The starting design was an antibody Fv modelled against a PASTA domain-containing protein from Streptomyces. All structures and effects on binding are model predictions, and none was tested in an assay. Residues are numbered sequentially along the target, heavy chain (HC) and light chain (LC).

Target sequence: MLNGSKFKISFAGLDLDFAQRLLLKSRLELGTVSKEDCGKDGKPGSVIAVDPHSPKTVSIGDTINLTLCAG

Starting design: VH: QVHLEESGGGLVKPGGSLRLSCVASGFTFSDHDMSWIRQAPGKGLEWLSYIDDEGEVISNADSMKGRFTISRDNARSSLYLQVHSLRVEDTAVYYCARIKWLGGGIDPAIDHWGQGTLVTVSS VL: QSALTQPPSASGTPGQRVTISCSGSSSNLEGIEVHWYQQLPGTAPKLLIYSSYRRPSGVPDRFSGSRSGTSASLAISGLRSEDEADYYCAAYVNILNAFVFGTGTKVTVL

Structure prediction before any mutation:
Amino acid sequence: MLNGSKFKISFAGLDLDFAQRLLLKSRLELGTVSKEDCGKDGKPGSVIAVDPHSPKTVSIGDTINLTLCAG
Amino acid sequence: QVHLEESGGGLVKPGGSLRLSCVASGFTFSDHDMSWIRQAPGKGLEWLSYIDDEGEVISNADSMKGRFTISRDNARSSLYLQVHSLRVEDTAVYYCARIKWLGGGIDPAIDHWGQGTLVTVSS
Amino acid sequence: QSALTQPPSASGTPGQRVTISCSGSSSNLEGIEVHWYQQLPGTAPKLLIYSSYRRPSGVPDRFSGSRSGTSASLAISGLRSEDEADYYCAAYVNILNAFVFGTGTKVTVL
């Protein structure tokens, strides 16, 4: 399932609850959670950015910062 | 101009092997994850294999395990698929596909496809 | 692996609106983004819609997408003869680092 030290993950479209479940399943840590304007087509509460983000791989134990759609 | 050129297909007997190649141009190959997809005649698209930009993360469809091996050579801007123990049901067009992490780097999609190379497995 | 489910065919006359559904069968598809590909006869697929509703440069705005729950939809408004093609949805599956495709929909322009 997880490829030892490094893997790639997509948070696109997830709300915070699903994003946190994915972090736990992937053995990653939640960092900061912030909100930014995402336009009329965005779904409030969905993940629109991550840091660090792909194309970079992540490793078990890494901290992932999330940016959510405010509206 | 992004271009992906597959080669190495052809007619092969059941039990045979082939090495498919894909040469990339018009972009920095080493910045992109890549995939192979196939399409049997008159059928839908079937994802086969994935390799990340550095060759560290590899995944294969369950139906392909032990028979298909994906690899890449970033110095040659090339992607490969080694196929073994071929069966008649492996007859398909095999596509090389570029992956881009869209939406500011969070949403992976296949954003470019090659023209495909035909593999025909017939006794 | 399980494919995403699409109707096998859809049809319309020029100028009409055609919609194509795409539904998942597993929890790995809930809340995730869906991409759409157009495959014109005898050609390779091309990216038509990404992230469920976004259009790449060069794709006309008569193509639109949406998603809700474990399903997504592609709409073609102002149907034209050049829209006659096969259409596939696709999604990225995190746990497997894999793509899954829909079963495909042949759109016929009458």
């Amino acid at each position: 399932m997880l490829n030892g030290s490094k893997f790639k993950i997509s948070f696109a479209g997830l709300d915070l609850d699903f994003a946190q479940r994915l972090l736990l399943k992937s053995r990653l840590e939640l960092g900061t959670v912030s909100k930014e304007d995402c336009g009329k087509d965005g779904k409030p509460g969905s993940v629109i950015a991550v840091d660090p983000h792909s194309p970079k791989t992540v490793s078990i134990g890494d901290t992932i910062n999330l940016t959510l759609c405010a509206g | 101009q992004v271009h992906l050129e597959e080669s190495g297909g052809g007619l092969v007997k059941p039990g045979g092997s082939l090495r498919l190649s894909c040469v990339a141009s018009g972009f920095t190959f080493s910045d992109h994850d890549m995939s192979w997809i196939r399409q049997a005649p008159g059928k839908g698209l079937e994802w086969l294999s994935y390799i990340d930009d550095e060759g560290e993360v590899i995944s294969n469809a369950d139906s392909m395990k032990g028979r298909f091996t994906i690899s890449r050579d970033n110095a040659r801007s090339s992607l490969y698929l080694q196929v073994h123990s071929l069966r008649v049901e492996d007859t398909a067009v095999y596509y090389c596909a570029r992956i881009k992490w869209l939406g500011g780097g969070i949403d992976p999609a296949i954003d470019h496809w090659g023209q495909g190379t035909l593999v025909t497995v017939s006794s | 692996q399980s494919a995403l489910t699409q109707p096998p065919s859809a049809s319309g006359t020029p100028g009409q609106r055609v919609t194509i559904s795409c539904s998942g069968s597993s929890s790995n598809l809930e809340g995730i983004e869906v991409h759409w590909y157009q495959q014109l006869p005898g050609t390779a697929p091309k990216l038509l819609i990404y992230s469920s509703y976004r259009r790449p440069s060069g794709v006309p705005d008569r193509f639109s997408g949406s998603r809700s729950g474990t399903s997504a939809s592609l709409a073609i408004s102002g149907l034209r003869s050049e829209d006659e093609a096969d259409y596939y949805c696709a999604a990225y599956v995190n746990i497997l680092n894999a793509f899954v495709f829909g079963t495909g929909t042949k759109v016929t322009v009458l």

The Fv sat across target residues Lys6 to Gly13. HC Asp33 and Asp53 formed salt bridges with target Lys8, and HC Glu56 with target Lys6. In CDR-H3, Trp101 lay along target Lys8 to Ser10, while Ile106 hydrogen-bonded to target Ser10. The LC loops reached a target helix at Phe18, Leu22 and Lys25.

## Design 1

HC Asp53Glu increased predicted affinity. Both side chains formed a salt bridge with target Lys8, and HC Asp33 lost its packing against that lysine. The longer glutamate may have reached the charge more comfortably. This became the parent sequence.

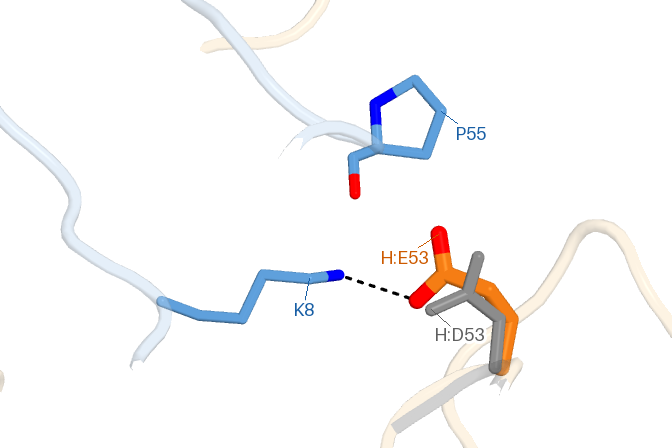
HC Asp53Glu beside target Lys8 and Pro55, with the old side chain gray, the new one orange and target residues blue. In every panel, a dashed line is a polar contact in that particular model; the text counts only contacts that most of the models share.

## Design 2

With HC Ile106Leu, predicted affinity rose. The hydrogen bond to target Ser10 persisted, as did packing against target Ala12, Ile48 and Val50, while contact shifted from target Ala49 to Val47. Leucine branches farther from the backbone, which may suit this nonpolar patch better. It was retained.

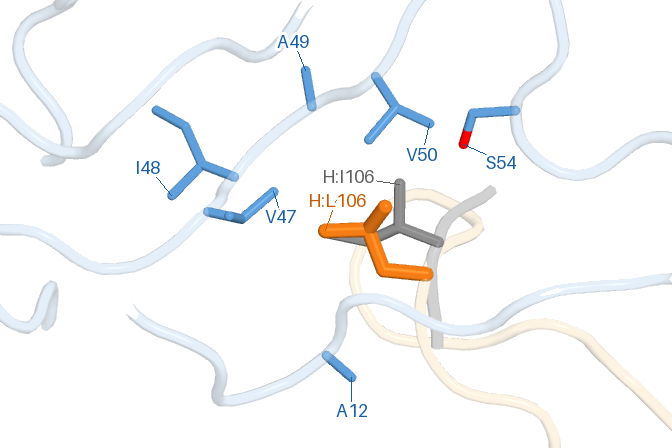
HC Ile106Leu with target Ala12 and Val47 to Val50.

## Design 3

HC Gly104Asn + LC Ile95Gln ranked better, and both were carried forward. HC Asn104 hydrogen-bonded to the backbone of target Ile48, where glycine had made no stable contact. LC Gln95 rested against target Lys25, as isoleucine had. The new bond may have helped, but neither mutation was tested alone.

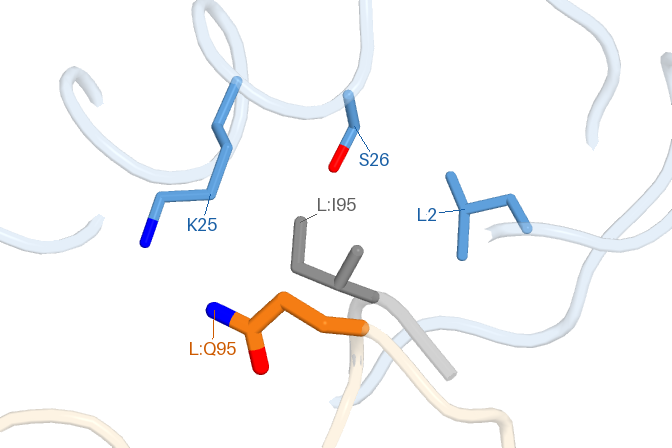
LC Ile95Gln with target Leu2, Lys25 and Ser26.

## Design 4

The predicted effect of LC Glu33Ala + Val93Glu + Asn97Gln was positive. LC Ala33 gained a main-chain hydrogen bond with target Ala12, although LC positions 33 and 67 lost contact with target Gly13. LC Gln97 kept the bond to the target Lys8 backbone and added packing against target Phe7 and Lys8. LC position 93 stayed out of contact. A closer fit along this loop plausibly contributed, and all three mutations entered the parent sequence.

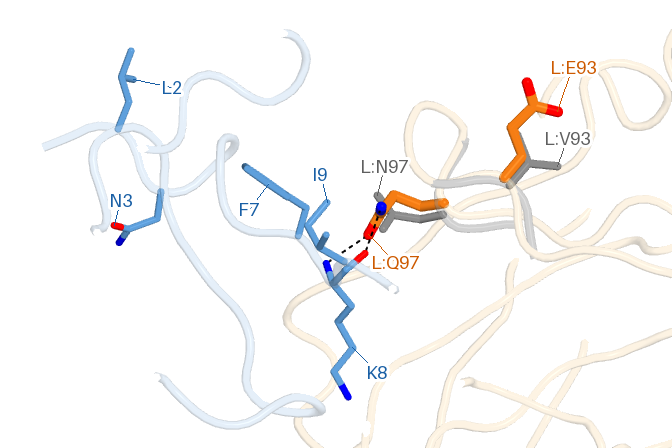
LC Asn97Gln + Val93Glu with target Leu2, Phe7, Lys8 and Ile9.

## Design 5

Predicted affinity fell sharply with HC Tyr50Trp + Leu106Gly + Pro108Glu. HC Trp50 gained packing against target Lys8, but HC Gly106 lost the leucine's nonpolar contacts and its bond to target Ser10. HC Glu108 also gave up proline's contact with that serine. Stripping these CDR-H3 contacts probably outweighed any gain, and the design was discarded.

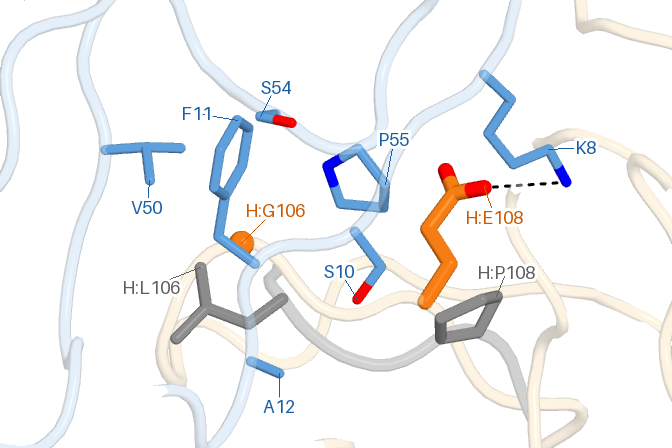
HC Leu106Gly + Pro108Glu with target Lys8, Ser10, Ala12 and Val50.

## Design 6

LC Tyr92Trp left predicted affinity essentially unchanged. Tyrosine had hydrogen-bonded to the target Lys8 backbone and lain against target Ser10, whereas tryptophan only grazed both. Those contacts apparently mattered little. The parent sequence was kept.

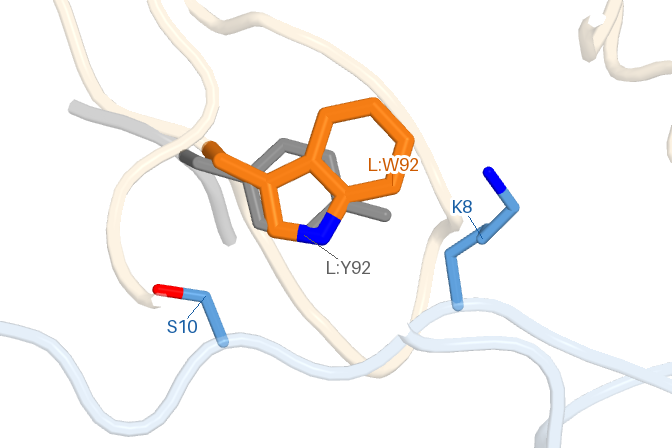
LC Tyr92Trp with target Lys8 and Ser10.

## Design 7

HC Asp52Tyr + Glu56Trp + Gly105Asn was inferior by the score and was dropped. HC Tyr52 added contacts with target Phe7 and Thr57 and a bond to the target Lys8 backbone, and HC Asn105 met target Pro55. However, HC Trp56 forfeited the salt bridge to target Lys6, and LC Tyr92 and Gln97 loosened their hold on target Lys8. Removing acids near two lysines may have cost more than the aromatic rings supplied.

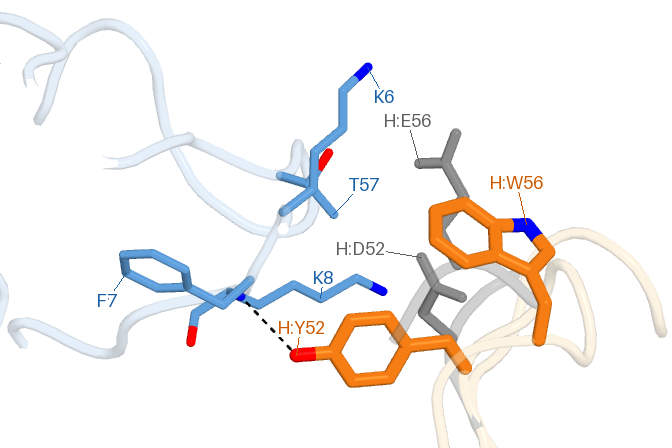
HC Asp52Tyr + Glu56Trp with target Lys6, Phe7, Lys8 and Thr57.

## Design 8

LC Tyr53Pro decreased predicted affinity and was not adopted. Tyrosine's contact with target Lys43 disappeared, along with the HC Glu56 salt bridge to target Lys6 and the LC Ala33 bond to target Ala12. These distant changes suggest that proline, which constrains the backbone, shifted the pose.

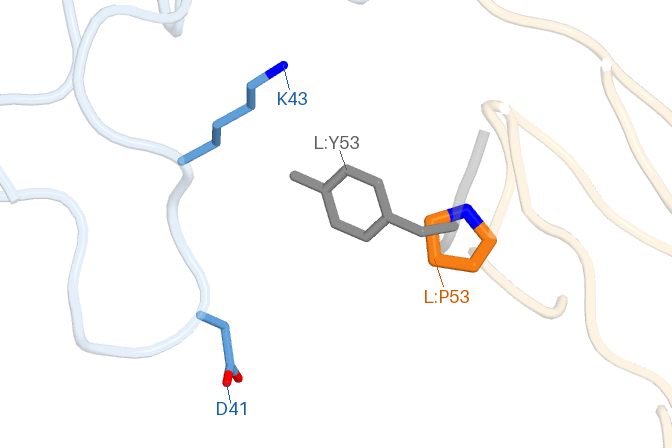
LC Tyr53Pro with target Asp41 and Lys43.

## Design 9

LC Ala33Leu + Ser52Asn + Gln97Asn ranked far worse. LC Leu33 touched target Ala12 and Gly13 but lost the main-chain bond, and the shorter LC Asn97 no longer packed against target Lys8. LC position 52 remained out of contact. Like Design 4, this suggested a preference for alanine at LC 33, glutamine at LC 97, or both. The parent sequence stood.

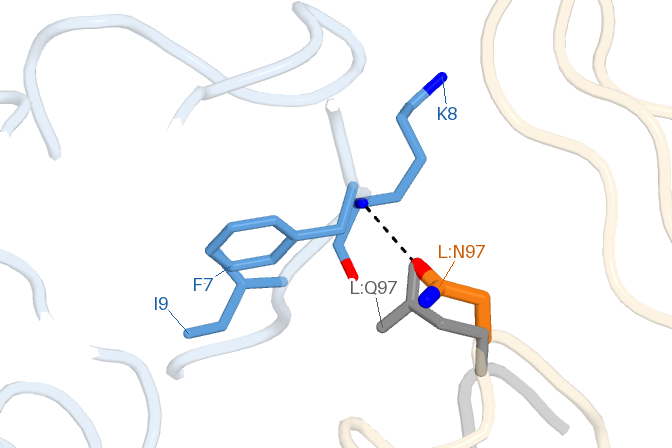
LC Gln97Asn with target Phe7, Lys8 and Ile9.

## Design 10

HC Gly55Ser + HC Gly103Leu + LC Tyr92Trp was superior by the score and became the parent sequence. Neither mutated HC position engaged the target, and LC Trp92 kept contact with target Ser10 without tyrosine's bond to target Lys8. Elsewhere, HC Glu53 gained contact with target Pro55 and HC Glu56 with target Lys6 and Thr57, while HC Asn104 lost its bond to target Ile48. The contacts gave no clear explanation. Since the tryptophan alone had been neutral, replacing the flexible glycines may have helped shape the loops.

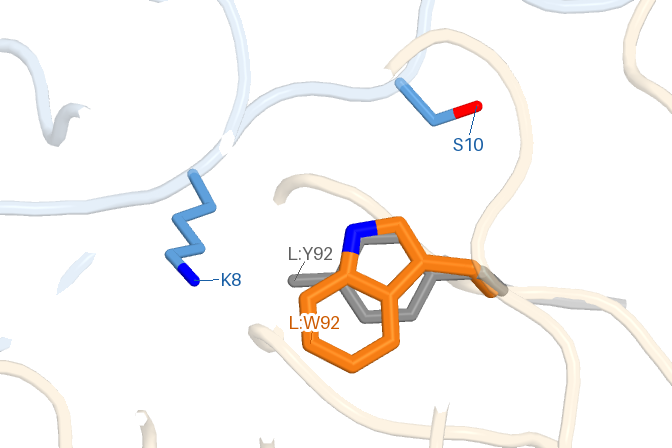
LC Tyr92Trp with target Lys8 and Ser10.

## Design 11

The predicted effect of HC Asn104Ser + Leu106Phe was strongly negative. HC position 104 had little contact before and none that held afterwards. HC Phe106 kept the bond to target Ser10 but packed only against target Val50, and the main-chain bond with target Ala12 was lost. The ring may have been too bulky to seat properly. Neither mutation was kept.

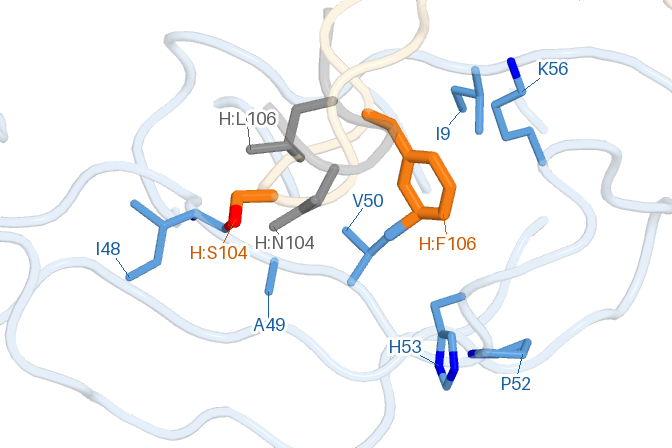
HC Leu106Phe + Asn104Ser with target Ile9, Ile48, Ala49 and Val50.

## Design 12

HC Tyr50Phe + Asp52Gly + Leu106Lys ranked much worse and was set aside. No reliable pose was obtained, so its contacts could not be read. HC positions 50 and 52 had been peripheral in the parent sequence, making a charge at the nonpolar HC 106 site a plausible but unconfirmed cause.

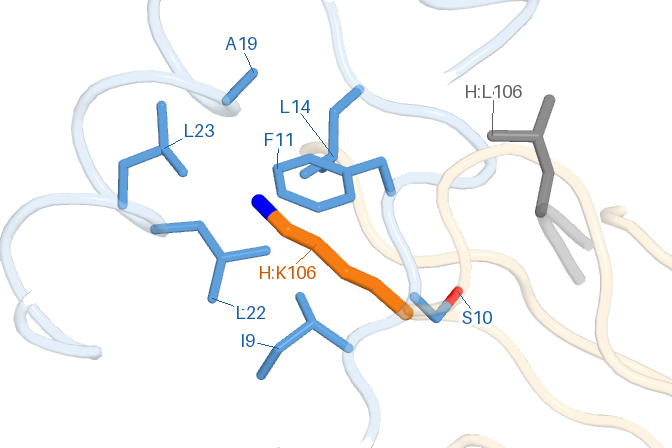
HC Leu106Lys laid onto the earlier design's pose, with target Ile9, Ser10, Phe11 and Leu14.

## Design 13

Predicted affinity decreased greatly with HC Leu106Ile + LC Glu30Gly + LC Gln95Ile, which was not carried forward. HC Ile106 reproduced leucine's contacts, but LC Gly30 only brushed target Phe18, against which glutamate had packed. In the parent sequence, LC Gln95 had come to form main-chain bonds with target Met1 and Leu2 and a hydrogen bond to target Ser26. Isoleucine lost these, touching only target Met1, so the LC mutations probably contributed.

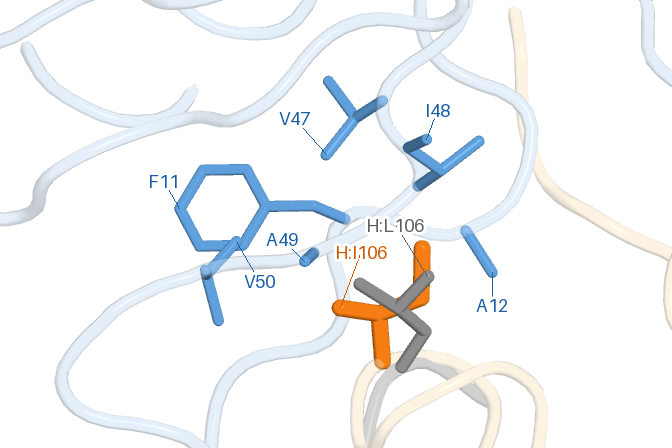
HC Leu106Ile with target Phe11, Ala12 and Val47 to Val50.

## Design 14

LC Ile32Val ranked about level with the parent sequence, which was retained. The shorter valine weakened the contact with target Leu14, suggesting that this packing contributed little.

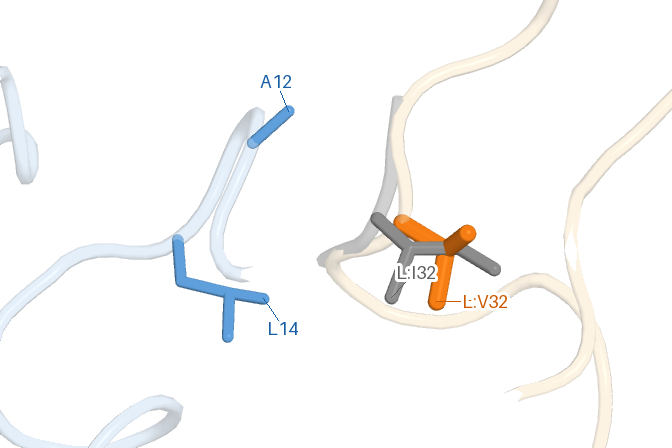
LC Ile32Val with target Ala12 and Leu14.

## Design 15

HC Leu106Ile + LC Gln95Phe + LC Gln97Asn was markedly inferior by the score and was discarded. HC Ile106 again matched leucine's contacts. LC Phe95 lay against target Leu22 and Lys25 but lost glutamine's hydrogen bonds, while LC Asn97 withdrew from target Leu2 and scarcely reached target Phe7 and Lys8. A weaker CDR-L3 grip probably accounted for part of the decline.

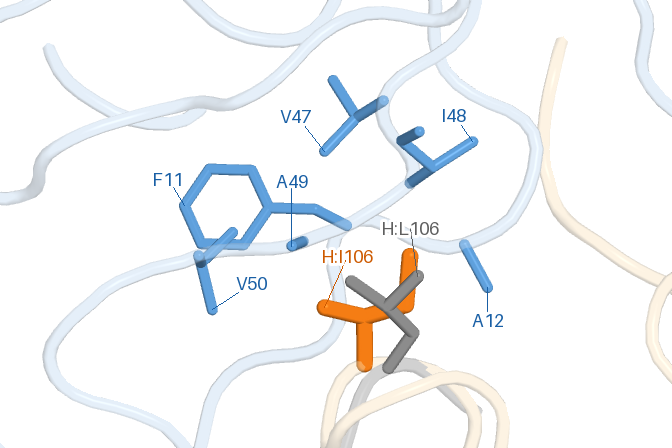
HC Leu106Ile with target Phe11, Ala12 and Val47 to Val50.

## Design 16

With HC Asn104Ser + Gly105Ile + Leu106Ile, predicted affinity fell steeply. HC Ser104 bonded to the target Ile48 backbone, and HC Ile105 engaged target His53 and Ser54. However, HC Ile106 lost leucine's contacts with target Ala12, and LC Gln95 its bond to target Ser26. The new contacts may have drawn CDR-H3 out of position. The parent sequence was kept.

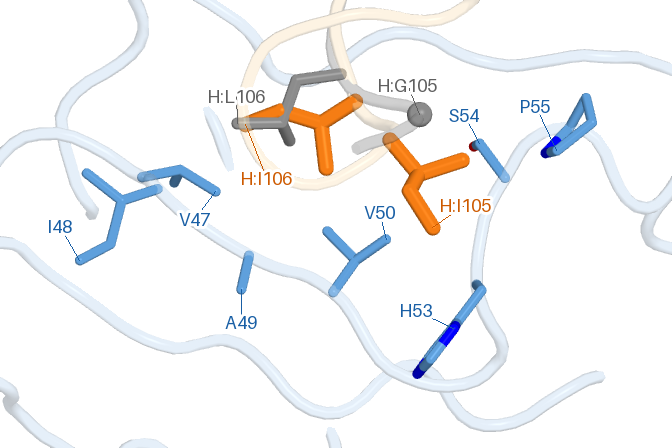
HC Leu106Ile + Gly105Ile with target Val47 to Val50, His53 and Ser54.

## Final design and target preferences

Design 10 was the best overall, ranking far better than the start, with a confidently predicted interface.

Final sequence: VH: QVHLEESGGGLVKPGGSLRLSCVASGFTFSDHDMSWIRQAPGKGLEWLSYIDEESEVISNADSMKGRFTISRDNARSSLYLQVHSLRVEDTAVYYCARIKWLLNGLDPAIDHWGQGTLVTVSS VL: QSALTQPPSASGTPGQRVTISCSGSSSNLEGIAVHWYQQLPGTAPKLLIYSSYRRPSGVPDRFSGSRSGTSASLAISGLRSEDEADYYCAAWENQLQAFVFGTGTKVTVL

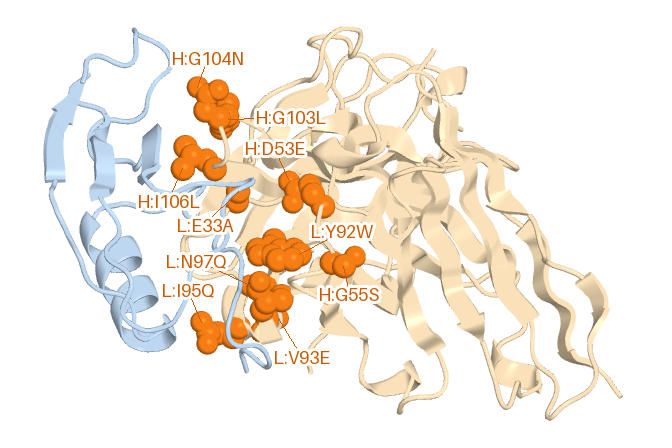
The final complex, with the target pale blue, the binder pale orange and side chains that differ from the start as orange spheres.

The predictions favored a binder that followed the target's Lys6 to Ala12 segment with backbone hydrogen bonds and set leucine at HC 106 against target Ala12 and Val47 to Val50. Leucine outranked isoleucine directly, and glycine, phenylalanine and lysine appeared only in much poorer combinations. Acids at HC 33, 53 and 56 complemented target Lys8 and Lys6, with glutamate preferred at HC 53. HC Trp101, HC Pro108 and LC Asn94 flanked target Ser10.

On the LC, the favored designs carried a small residue at 33 beside target Ala12, and long polar glutamines at 95 and 97 reaching the target's N-terminus, Ser26 and Lys8. These preferences came from combined mutations and are less certain. The predictions argued against proline at LC 53 and against trading established hydrogen bonds or salt bridges for bulkier side chains.